Biochemist: The target is a DUF4783 domain-containing protein from Fibrella aquatilis, possibly one domain of it, and the binder is a nanobody. Residues are numbered sequentially along each chain shown.

Target sequence: MLLITLPSLTLDNDINVLIISSVKAGKAAPLATYFDKQIELKIDALQVDYTTVSARQAELILGTFFRKYPPYRFEYIYKGGSGNLLYRTGSYYTGEDHYQVYVLMHRRADKRVVIHSLQFRKA

Starting nanobody: DVQLQASGGGSVQAGGSLRLSCVASQNLSRFNIVGWYRQVPGSQRERVALIAVGMIVYAGSVEGRFTISRDNAKNSIYLQMNNLKPEDSAVYYCRAMNPDSYWGQGTQVTVSS

Folding the sequences together gives this model.
Amino acid sequence: MLLITLPSLTLDNDINVLIISSVKAGKAAPLATYFDKQIELKIDALQVDYTTVSARQAELILGTFFRKYPPYRFEYIYKGGSGNLLYRTGSYYTGEDHYQVYVLMHRRADKRVVIHSLQFRKA
Amino acid sequence: DVQLQASGGGSVQAGGSLRLSCVASQNLSRFNIVGWYRQVPGSQRERVALIAVGMIVYAGSVEGRFTISRDNAKNSIYLQMNNLKPEDSAVYYCRAMNPDSYWGQGTQVTVSS
């Protein structure tokens, strides 16, 4: 019997559902509630490549991306992590285009998971 | 800050039904994630049902038998549990999250064969 468990696997699963549902709905605001105070944001379609940007500005930029490039399909492909770092990847389909999505998160001492980096890379 | 009050648990025979309720002290609508979780002694708390931004997800073991809903006007989260099995016996906890997590105190469900 495993006596050591990953910190709150249920919480990890819940944020995965939120990421999927927010992206599929094209809604930046629910996803932005999990942003760190500042995040890395890269969105190839908008030529955005900021090593740091405020959570509020990231929300606005992401909202613009969803409106200009609305998704008809989003697939979650891979999850991984090392220590307190968690990463997720997925495929985002819009119009004739395909973007690889990368979400880098970290688990804080209070067990909250926050998004540190969000990237939409043209495939 | 919000407080969640869970109720509706009890003892039923296998095949029976129960409806759990969870009342938030204020403004449930601000929570992007609401859900029901369950725990048996000695095990981790596990997700039973979740609503996130209009998307609903169930544990495989309860799919087709359980229905989660929320009523923001009543600040309430519900879990309708049909065709209950002894394996469903647990303490059930409601949860609301955005991004801080708030838990109800739990309500016991006991299903006898």

Which part of the target is in play?

Structural biologist: A largely helical surface. It takes in Leu11, Asn13, Asp14, Ile15, Val17, Leu18, Ile20, Ser21, Ser22, Lys24 and Ala25, then Pro30, Thr33 and Tyr34, with loop residues Leu9 and Lys27 and strand residue Arg112. So it offers greasy patches, polar groups and charges of both signs. Structures and outcomes here are all computed; nobody has measured binding. The starting nanobody has no confident modelled pose.

Biochemist: Take Gly54Asp, in CDR2 of the binder. What does an acidic side chain do there?

Structural biologist: The modelled interface improves by a large margin, and this mutant becomes the best design so far. With no reliable starting pose, there are no old contacts to compare. In the new model, the binder's Asp54 forms a salt bridge with the target's Lys27. Glycine has no side chain to offer that lysine, so the gain plausibly comes from the new opposite charge.

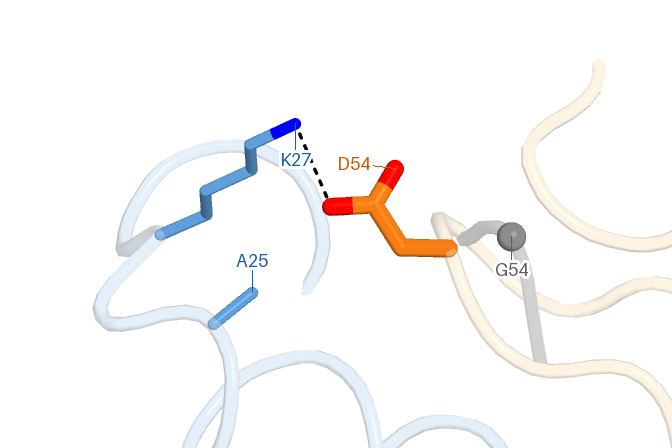
Gly54Asp, with the old side chain in gray, the new one in orange and target residues Ala25 and Lys27 in blue. Throughout, dashed lines are the polar contacts of just the one model drawn; the text follows the consensus of the predictions, so the two can differ.

Biochemist: Now CDR3. Pro99 packs against the target's Tyr34. What about Pro99Val?

Structural biologist: The predicted effect is neutral, so Pro99 stays. Val99 leaves Tyr34 and packs on Arg112 and Val114 instead, while the whole pose shifts. The binder's Asn32 gains a hydrogen bond to Thr33 but leaves Pro30, and Leu50 no longer packs on Asp14. Gains and losses may roughly cancel.

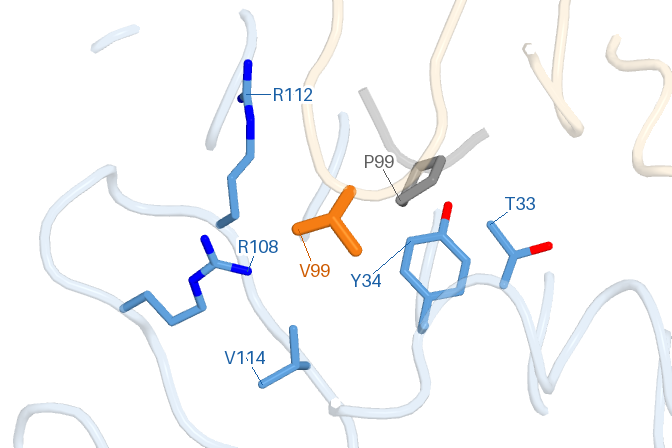
Pro99Val, shown with target residues Thr33, Tyr34, Arg108, Arg112 and Val114.

Biochemist: Ile33, in CDR1, packs on the target's Leu18. Does its isomer do as well, in Ile33Leu?

Structural biologist: It does better: the modelled interface improves, and Leu33 is carried forward. The side chain now packs on Asp14 rather than Leu18. Both residues are greasy and equal in size, so only the shape differs, and the contact list doesn't really explain the gain.

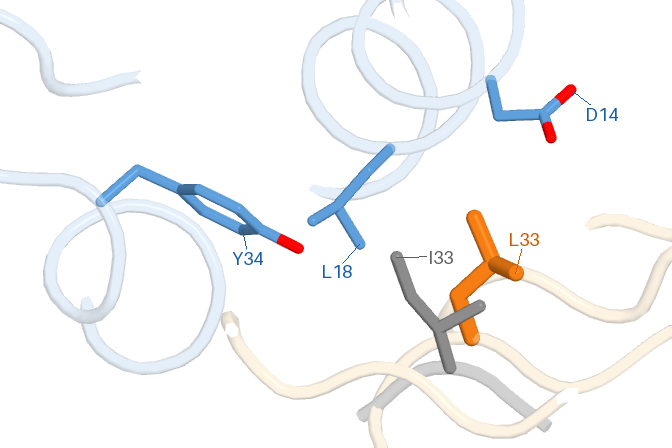
Ile33Leu, shown with target residues Asp14, Leu18 and Tyr34.

Biochemist: Next, a double mutant, Met55Leu + Asn98Thr. Met55 is in CDR2, over Val17, Ile20 and Ser21; Asn98 is in CDR3, where it packs on Thr33 and hydrogen-bonds to it.

Structural biologist: The predicted effect is strongly negative, and neither mutation is kept. Leu55 holds on to Ser21 only, and Thr98 makes just slight contact with Thr33 and Tyr34, without the hydrogen bond. Leu33 picks up Leu18, which evidently isn't enough. Lost packing and lost polar contact could both matter, but this pair can't divide the blame.

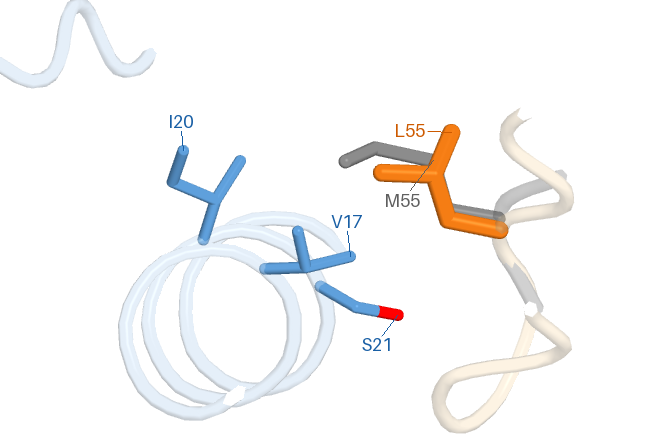
Met55Leu, shown with target residues Val17, Ile20 and Ser21.

Biochemist: Then consider position 98 alone, with a long, charged side chain: Asn98Lys.

Structural biologist: The modelled interface deteriorates, and Asn98 remains. Lys98 finds no lasting partner on the target, so both the packing on Thr33 and the hydrogen bond to it disappear. Losing that polar contact probably accounts for the drop.

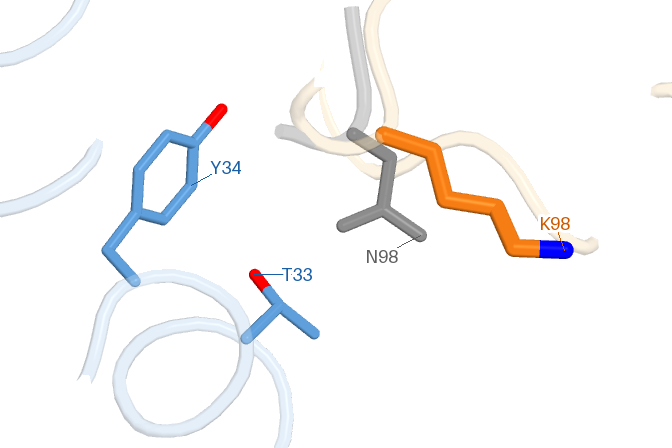
Asn98Lys, shown with target residues Thr33 and Tyr34.

Biochemist: Also in CDR3, Arg95 forms a salt bridge with the target's Asp14. Could a greasy residue serve, as in Arg95Leu?

Structural biologist: No, the predicted effect is negative, and the arginine stays. Leu95 only grazes Asp14. An uncharged side chain can't pair with an acid, which is the likely reason.

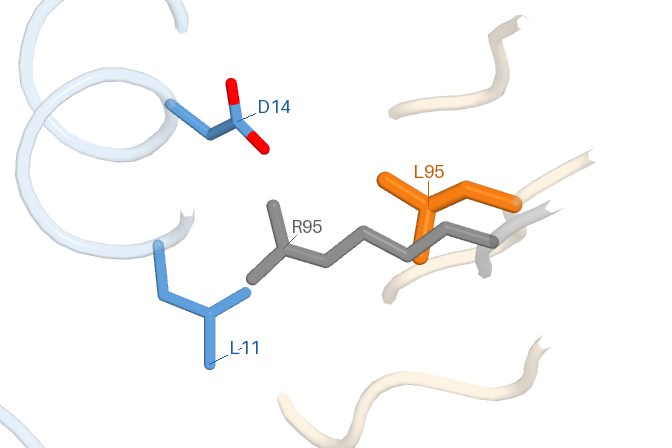
Arg95Leu, shown with target residues Leu11 and Asp14.

Biochemist: Back to CDR1, where Leu33 now packs on Asp14. What happens with an aromatic there, Leu33Tyr?

Structural biologist: The modelled interface deteriorates badly, to the point that no pose can be trusted, so Leu33 is retained. Without a pose there are no new contacts to read. Tyrosine is considerably bulkier than leucine, and may simply not fit.

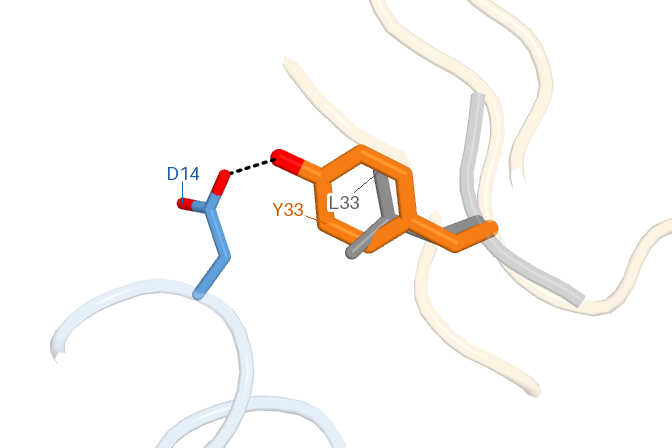
Leu33Tyr, shown with target residue Asp14.

Biochemist: Asp100, in CDR3, forms a salt bridge with the target's Arg112. An aromatic ring can also sit well against an arginine, so how does Asp100Phe fare?

Structural biologist: Worse, by prediction, and Asp100 is kept. Phe100 does pack on Arg112, but the salt bridge is gone. Packing seems a poor substitute for opposite charge at this spot.

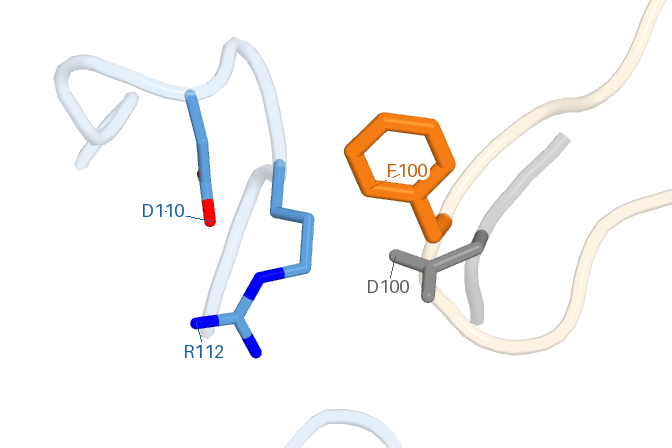
Asp100Phe, shown with target residues Asp110 and Arg112.

Biochemist: Another double mutant: Leu50Val + Arg95Lys. Leu50, in CDR2, packs on Asp14 and Val17, and Arg95 holds its salt bridge to Asp14.

Structural biologist: The predicted effect is positive, and both mutations are carried forward. Lys95 preserves the salt bridge. Val50, being smaller, hardly reaches Val17, and Ala52 and Met55 also lose their packing there, while Met97 gains packing on Asp14. The pair improves despite losing several contacts, so the contacts give no clear reason, and neither mutation can yet claim the credit.

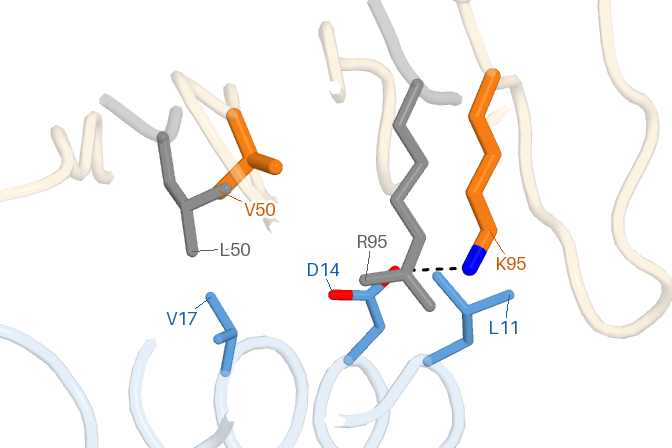
Arg95Lys + Leu50Val, shown with target residues Leu11, Asp14 and Val17.

Biochemist: Return to Pro99, still packed on Tyr34. What does an acid do there, in Pro99Asp?

Structural biologist: It causes a large predicted loss, and Pro99 stays. Asp99 has only faint contact with Thr33 and Arg112. Asn98 trades its hydrogen bond to Thr33 for one from its backbone to Tyr34, and Asn32 gains packing on Leu18. A small charged group is probably a poor replacement for proline's packing against an aromatic ring.

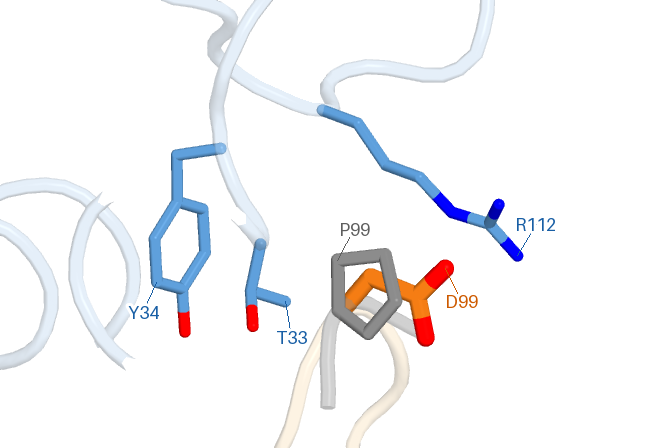
Pro99Asp, shown with target residues Thr33, Tyr34 and Arg112.

Biochemist: And the opposite charge at the same place, Pro99Arg?

Structural biologist: Essentially no change, so the best design so far stands. Arg99 hydrogen-bonds to the backbone of Thr33, but it also lies close to Arg108 and Arg112, which carry the same charge. Asn98 loses its hydrogen bond to Thr33, whereas Asn32 gains one and also packs on Leu18; Asp54 adds packing on Ala25. The new contacts may be offset by the crowding of positive charge.

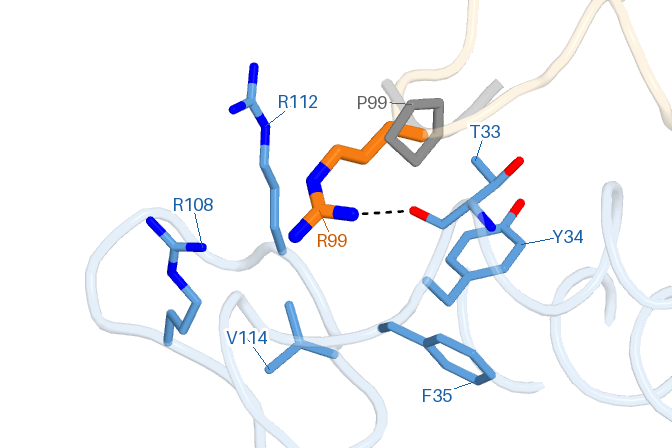
Pro99Arg, shown with target residues Thr33, Tyr34, Phe35, Arg108, Arg112 and Val114.

Biochemist: Consider Asn98Pro + Asp100Thr, which changes the partners of both Thr33 and Arg112.

Structural biologist: The modelled interface deteriorates, and neither mutation is adopted. Pro98 packs more widely, on Leu18, Thr33 and Tyr34, but has no side-chain hydrogen bond to give Thr33. Thr100 has no stable contact, so the salt bridge to Arg112 vanishes. Pro99 also leaves Tyr34. The lost polar and charged contacts probably outweigh the added packing, though the two mutations can't be separated.

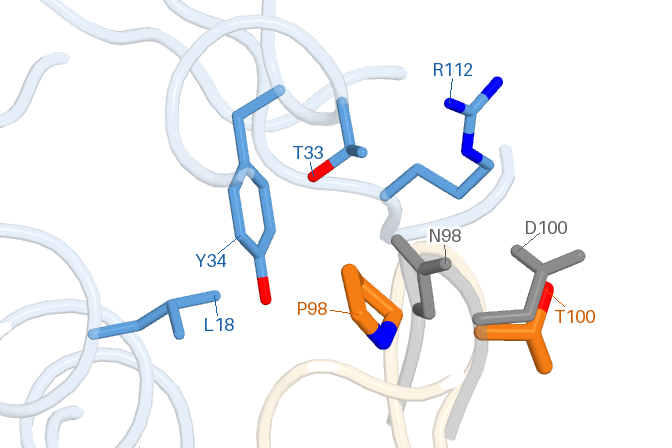
Asn98Pro + Asp100Thr, shown with target residues Leu18, Thr33, Tyr34 and Arg112.

Biochemist: Ala59, in CDR2, has no steady contact with the target. Does a slightly larger residue reach it, in Ala59Val?

Structural biologist: No, and the prediction barely moves, so Ala59 stays. Val59 makes no steady contact either. A position that doesn't engage the target before or after would be expected to matter little.

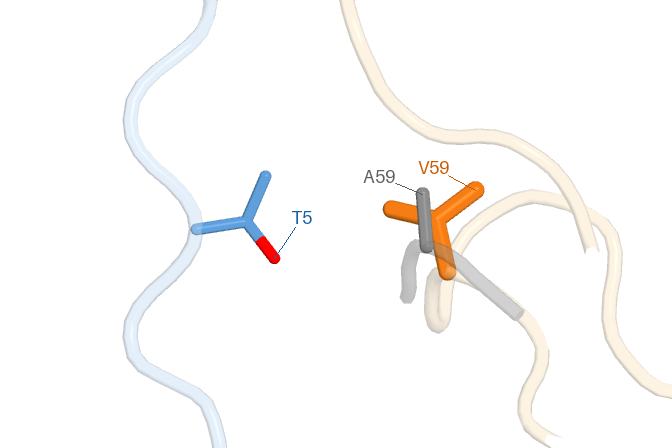
Ala59Val, shown with target residue Thr5.

Biochemist: Position 33 again, this time with a rigid residue: Leu33Pro.

Structural biologist: The predicted effect is negative, and Leu33 holds its place. Pro33 still packs on Asp14, so the local contact survives, but the pose shifts around it. Asp54 loses its salt bridge with Lys27, Asn98 its hydrogen bond to Thr33, and Asn32 its packing on Pro30, in return for a backbone hydrogen bond from Asn32 to Tyr34. The damage appears to lie in those distant losses.

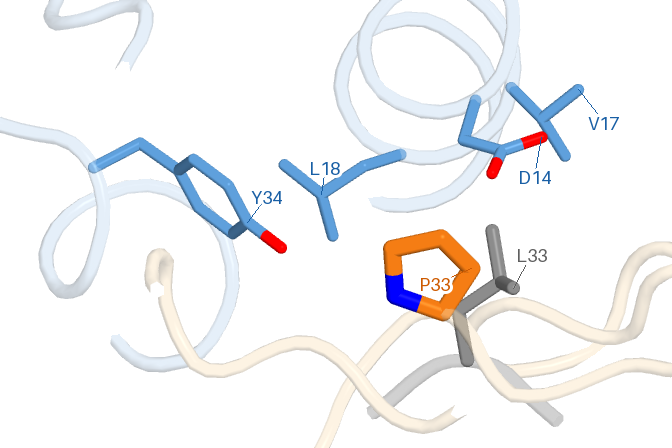
Leu33Pro, shown with target residues Asp14, Val17, Leu18 and Tyr34.

Biochemist: Now two bulkier residues together, Asn32Met + Met97Tyr. Asn32, in CDR1, packs on Pro30; Met97, in CDR3, packs on Asp14.

Structural biologist: The modelled interface deteriorates sharply, and the double mutant is dropped. Met32 still packs on Pro30, and Tyr97 spreads over Asp14, Leu18 and Tyr34. Leu33 even gains Val17. Yet Tyr37 stops packing on Asp14, and Asn98 loses its hydrogen bond to Thr33. Bulk at these positions may disturb neighbouring contacts, but the pair doesn't show which mutation is responsible.

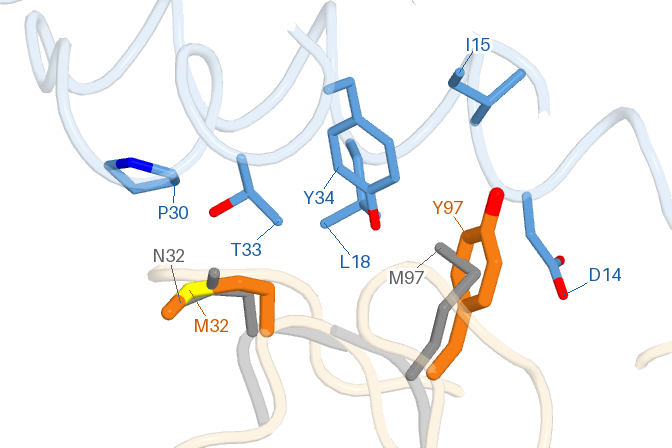
Met97Tyr + Asn32Met, shown with target residues Asp14, Ile15, Leu18, Pro30, Thr33 and Tyr34.

Biochemist: What if position 32 loses its side chain altogether, as Asn32Gly?

Structural biologist: The prediction is worse, and Asn32 is kept. Gly32 no longer packs on Pro30 and has only a marginal contact with Leu18. With no side chain, it has little to pack with, which fits the loss.

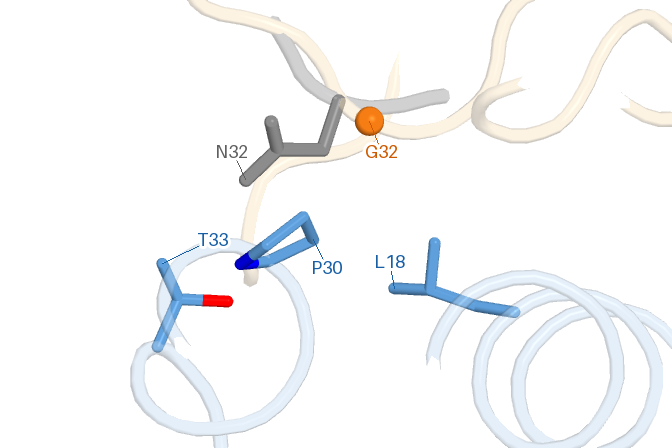
Asn32Gly, shown with target residues Leu18, Pro30 and Thr33.

Biochemist: Lys95 arrived together with Val50. Lys95Arg puts the arginine back while leaving Val50 in place. Is the lysine needed?

Structural biologist: It seems so: the modelled interface deteriorates, and Lys95 stays. This suggests that lysine contributed to the earlier gain, at least alongside Val50. Both residues form the salt bridge with Asp14, so the contacts don't say why lysine is preferred.

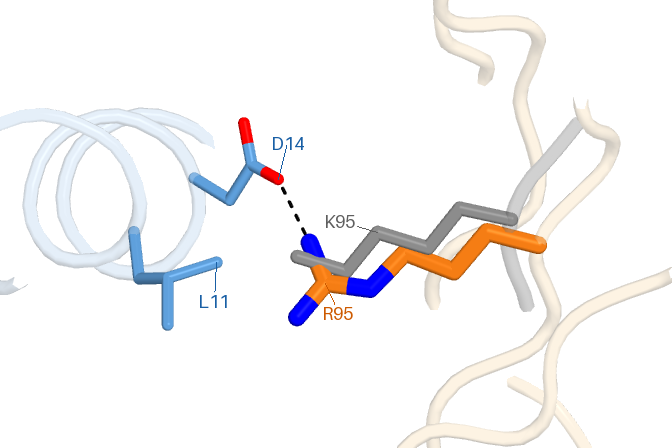
Lys95Arg, shown with target residues Leu11 and Asp14.

Biochemist: Then try Tyr58Met + Lys95Asn. Tyr58, in CDR2, has no steady contact with the target, and Lys95 is the partner of Asp14.

Structural biologist: The predicted effect is heavily negative, and the best design so far is unchanged. Met58 makes no steady contact, just like Tyr58. Asn95 barely meets Asp14, and being neutral it can't form the salt bridge. That loss is the likelier cause, although a contribution from position 58 isn't excluded.

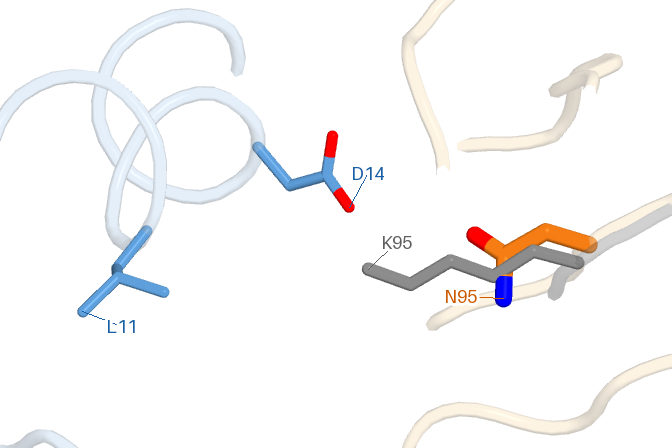
Lys95Asn, shown with target residues Leu11 and Asp14.

Biochemist: In CDR2, Val53 packs on Ser21 and Pro30. What does a positive charge do there, in Val53Lys?

Structural biologist: The modelled interface deteriorates greatly, with no dependable pose left, so Val53 remains. Lysine is longer and charged, a plausible mismatch for a place where a compact greasy side chain packs.

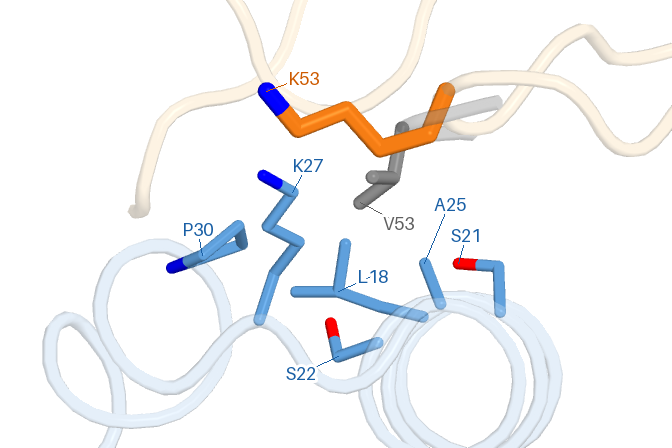
Val53Lys, shown with target residues Leu18, Ser21, Ser22, Ala25, Lys27 and Pro30.

Biochemist: So which design comes out on top?

Structural biologist: The one carrying Gly54Asp, Ile33Leu, Leu50Val and Arg95Lys. It is predicted to be far better than the starting nanobody, and its modelled interface is confident.

Final design: DVQLQASGGGSVQAGGSLRLSCVASQNLSRFNLVGWYRQVPGSQRERVAVIAVDMIVYAGSVEGRFTISRDNAKNSIYLQMNNLKPEDSAVYYCKAMNPDSYWGQGTQVTVSS

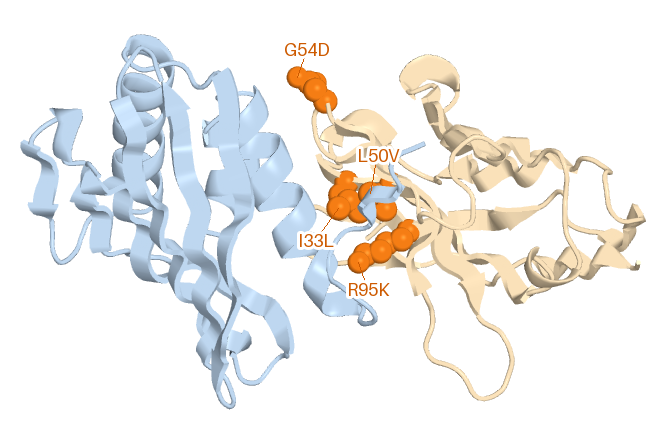
The whole final complex, with the target in pale blue, the binder in pale orange and the side chains that differ from the start as orange spheres.

Biochemist: What, then, does this target want from a binder?

Structural biologist: Above all, the predictions favor matched charges. The target's Asp14 wants a positive partner: Lys95 is preferred over arginine in the final background, and leucine does worse. Arg47 also forms a salt bridge with Asp14, and Tyr37 hydrogen-bonds to it, though neither was varied. Lys27 wants an acid, supplied by Asp54, and Arg112 wants one too, supplied by Asp100; phenylalanine there is predicted to be worse.

Around those charges, the favored side chains are modest in size and well matched. Position 33 wants leucine, as isoleucine, proline and especially tyrosine all fare worse. Position 53 wants a compact greasy residue such as valine, not lysine. Asn98 suits Thr33 through packing and a hydrogen bond, and lysine there is unfavorable. Asn32 is better than glycine beside Pro30. Position 99 is more forgiving: proline, valine and arginine come out about equal, but aspartate should be avoided.

Some lessons stay tentative. Met55 and Met97 look worth keeping, but their replacements were tried only in pairs, and Val50 was never tested apart from Lys95. Position 59 seems indifferent to a small change. Finally, added contact is no guarantee of a better prediction: several mutants gain packing yet lose a salt bridge or hydrogen bond, and come out worse.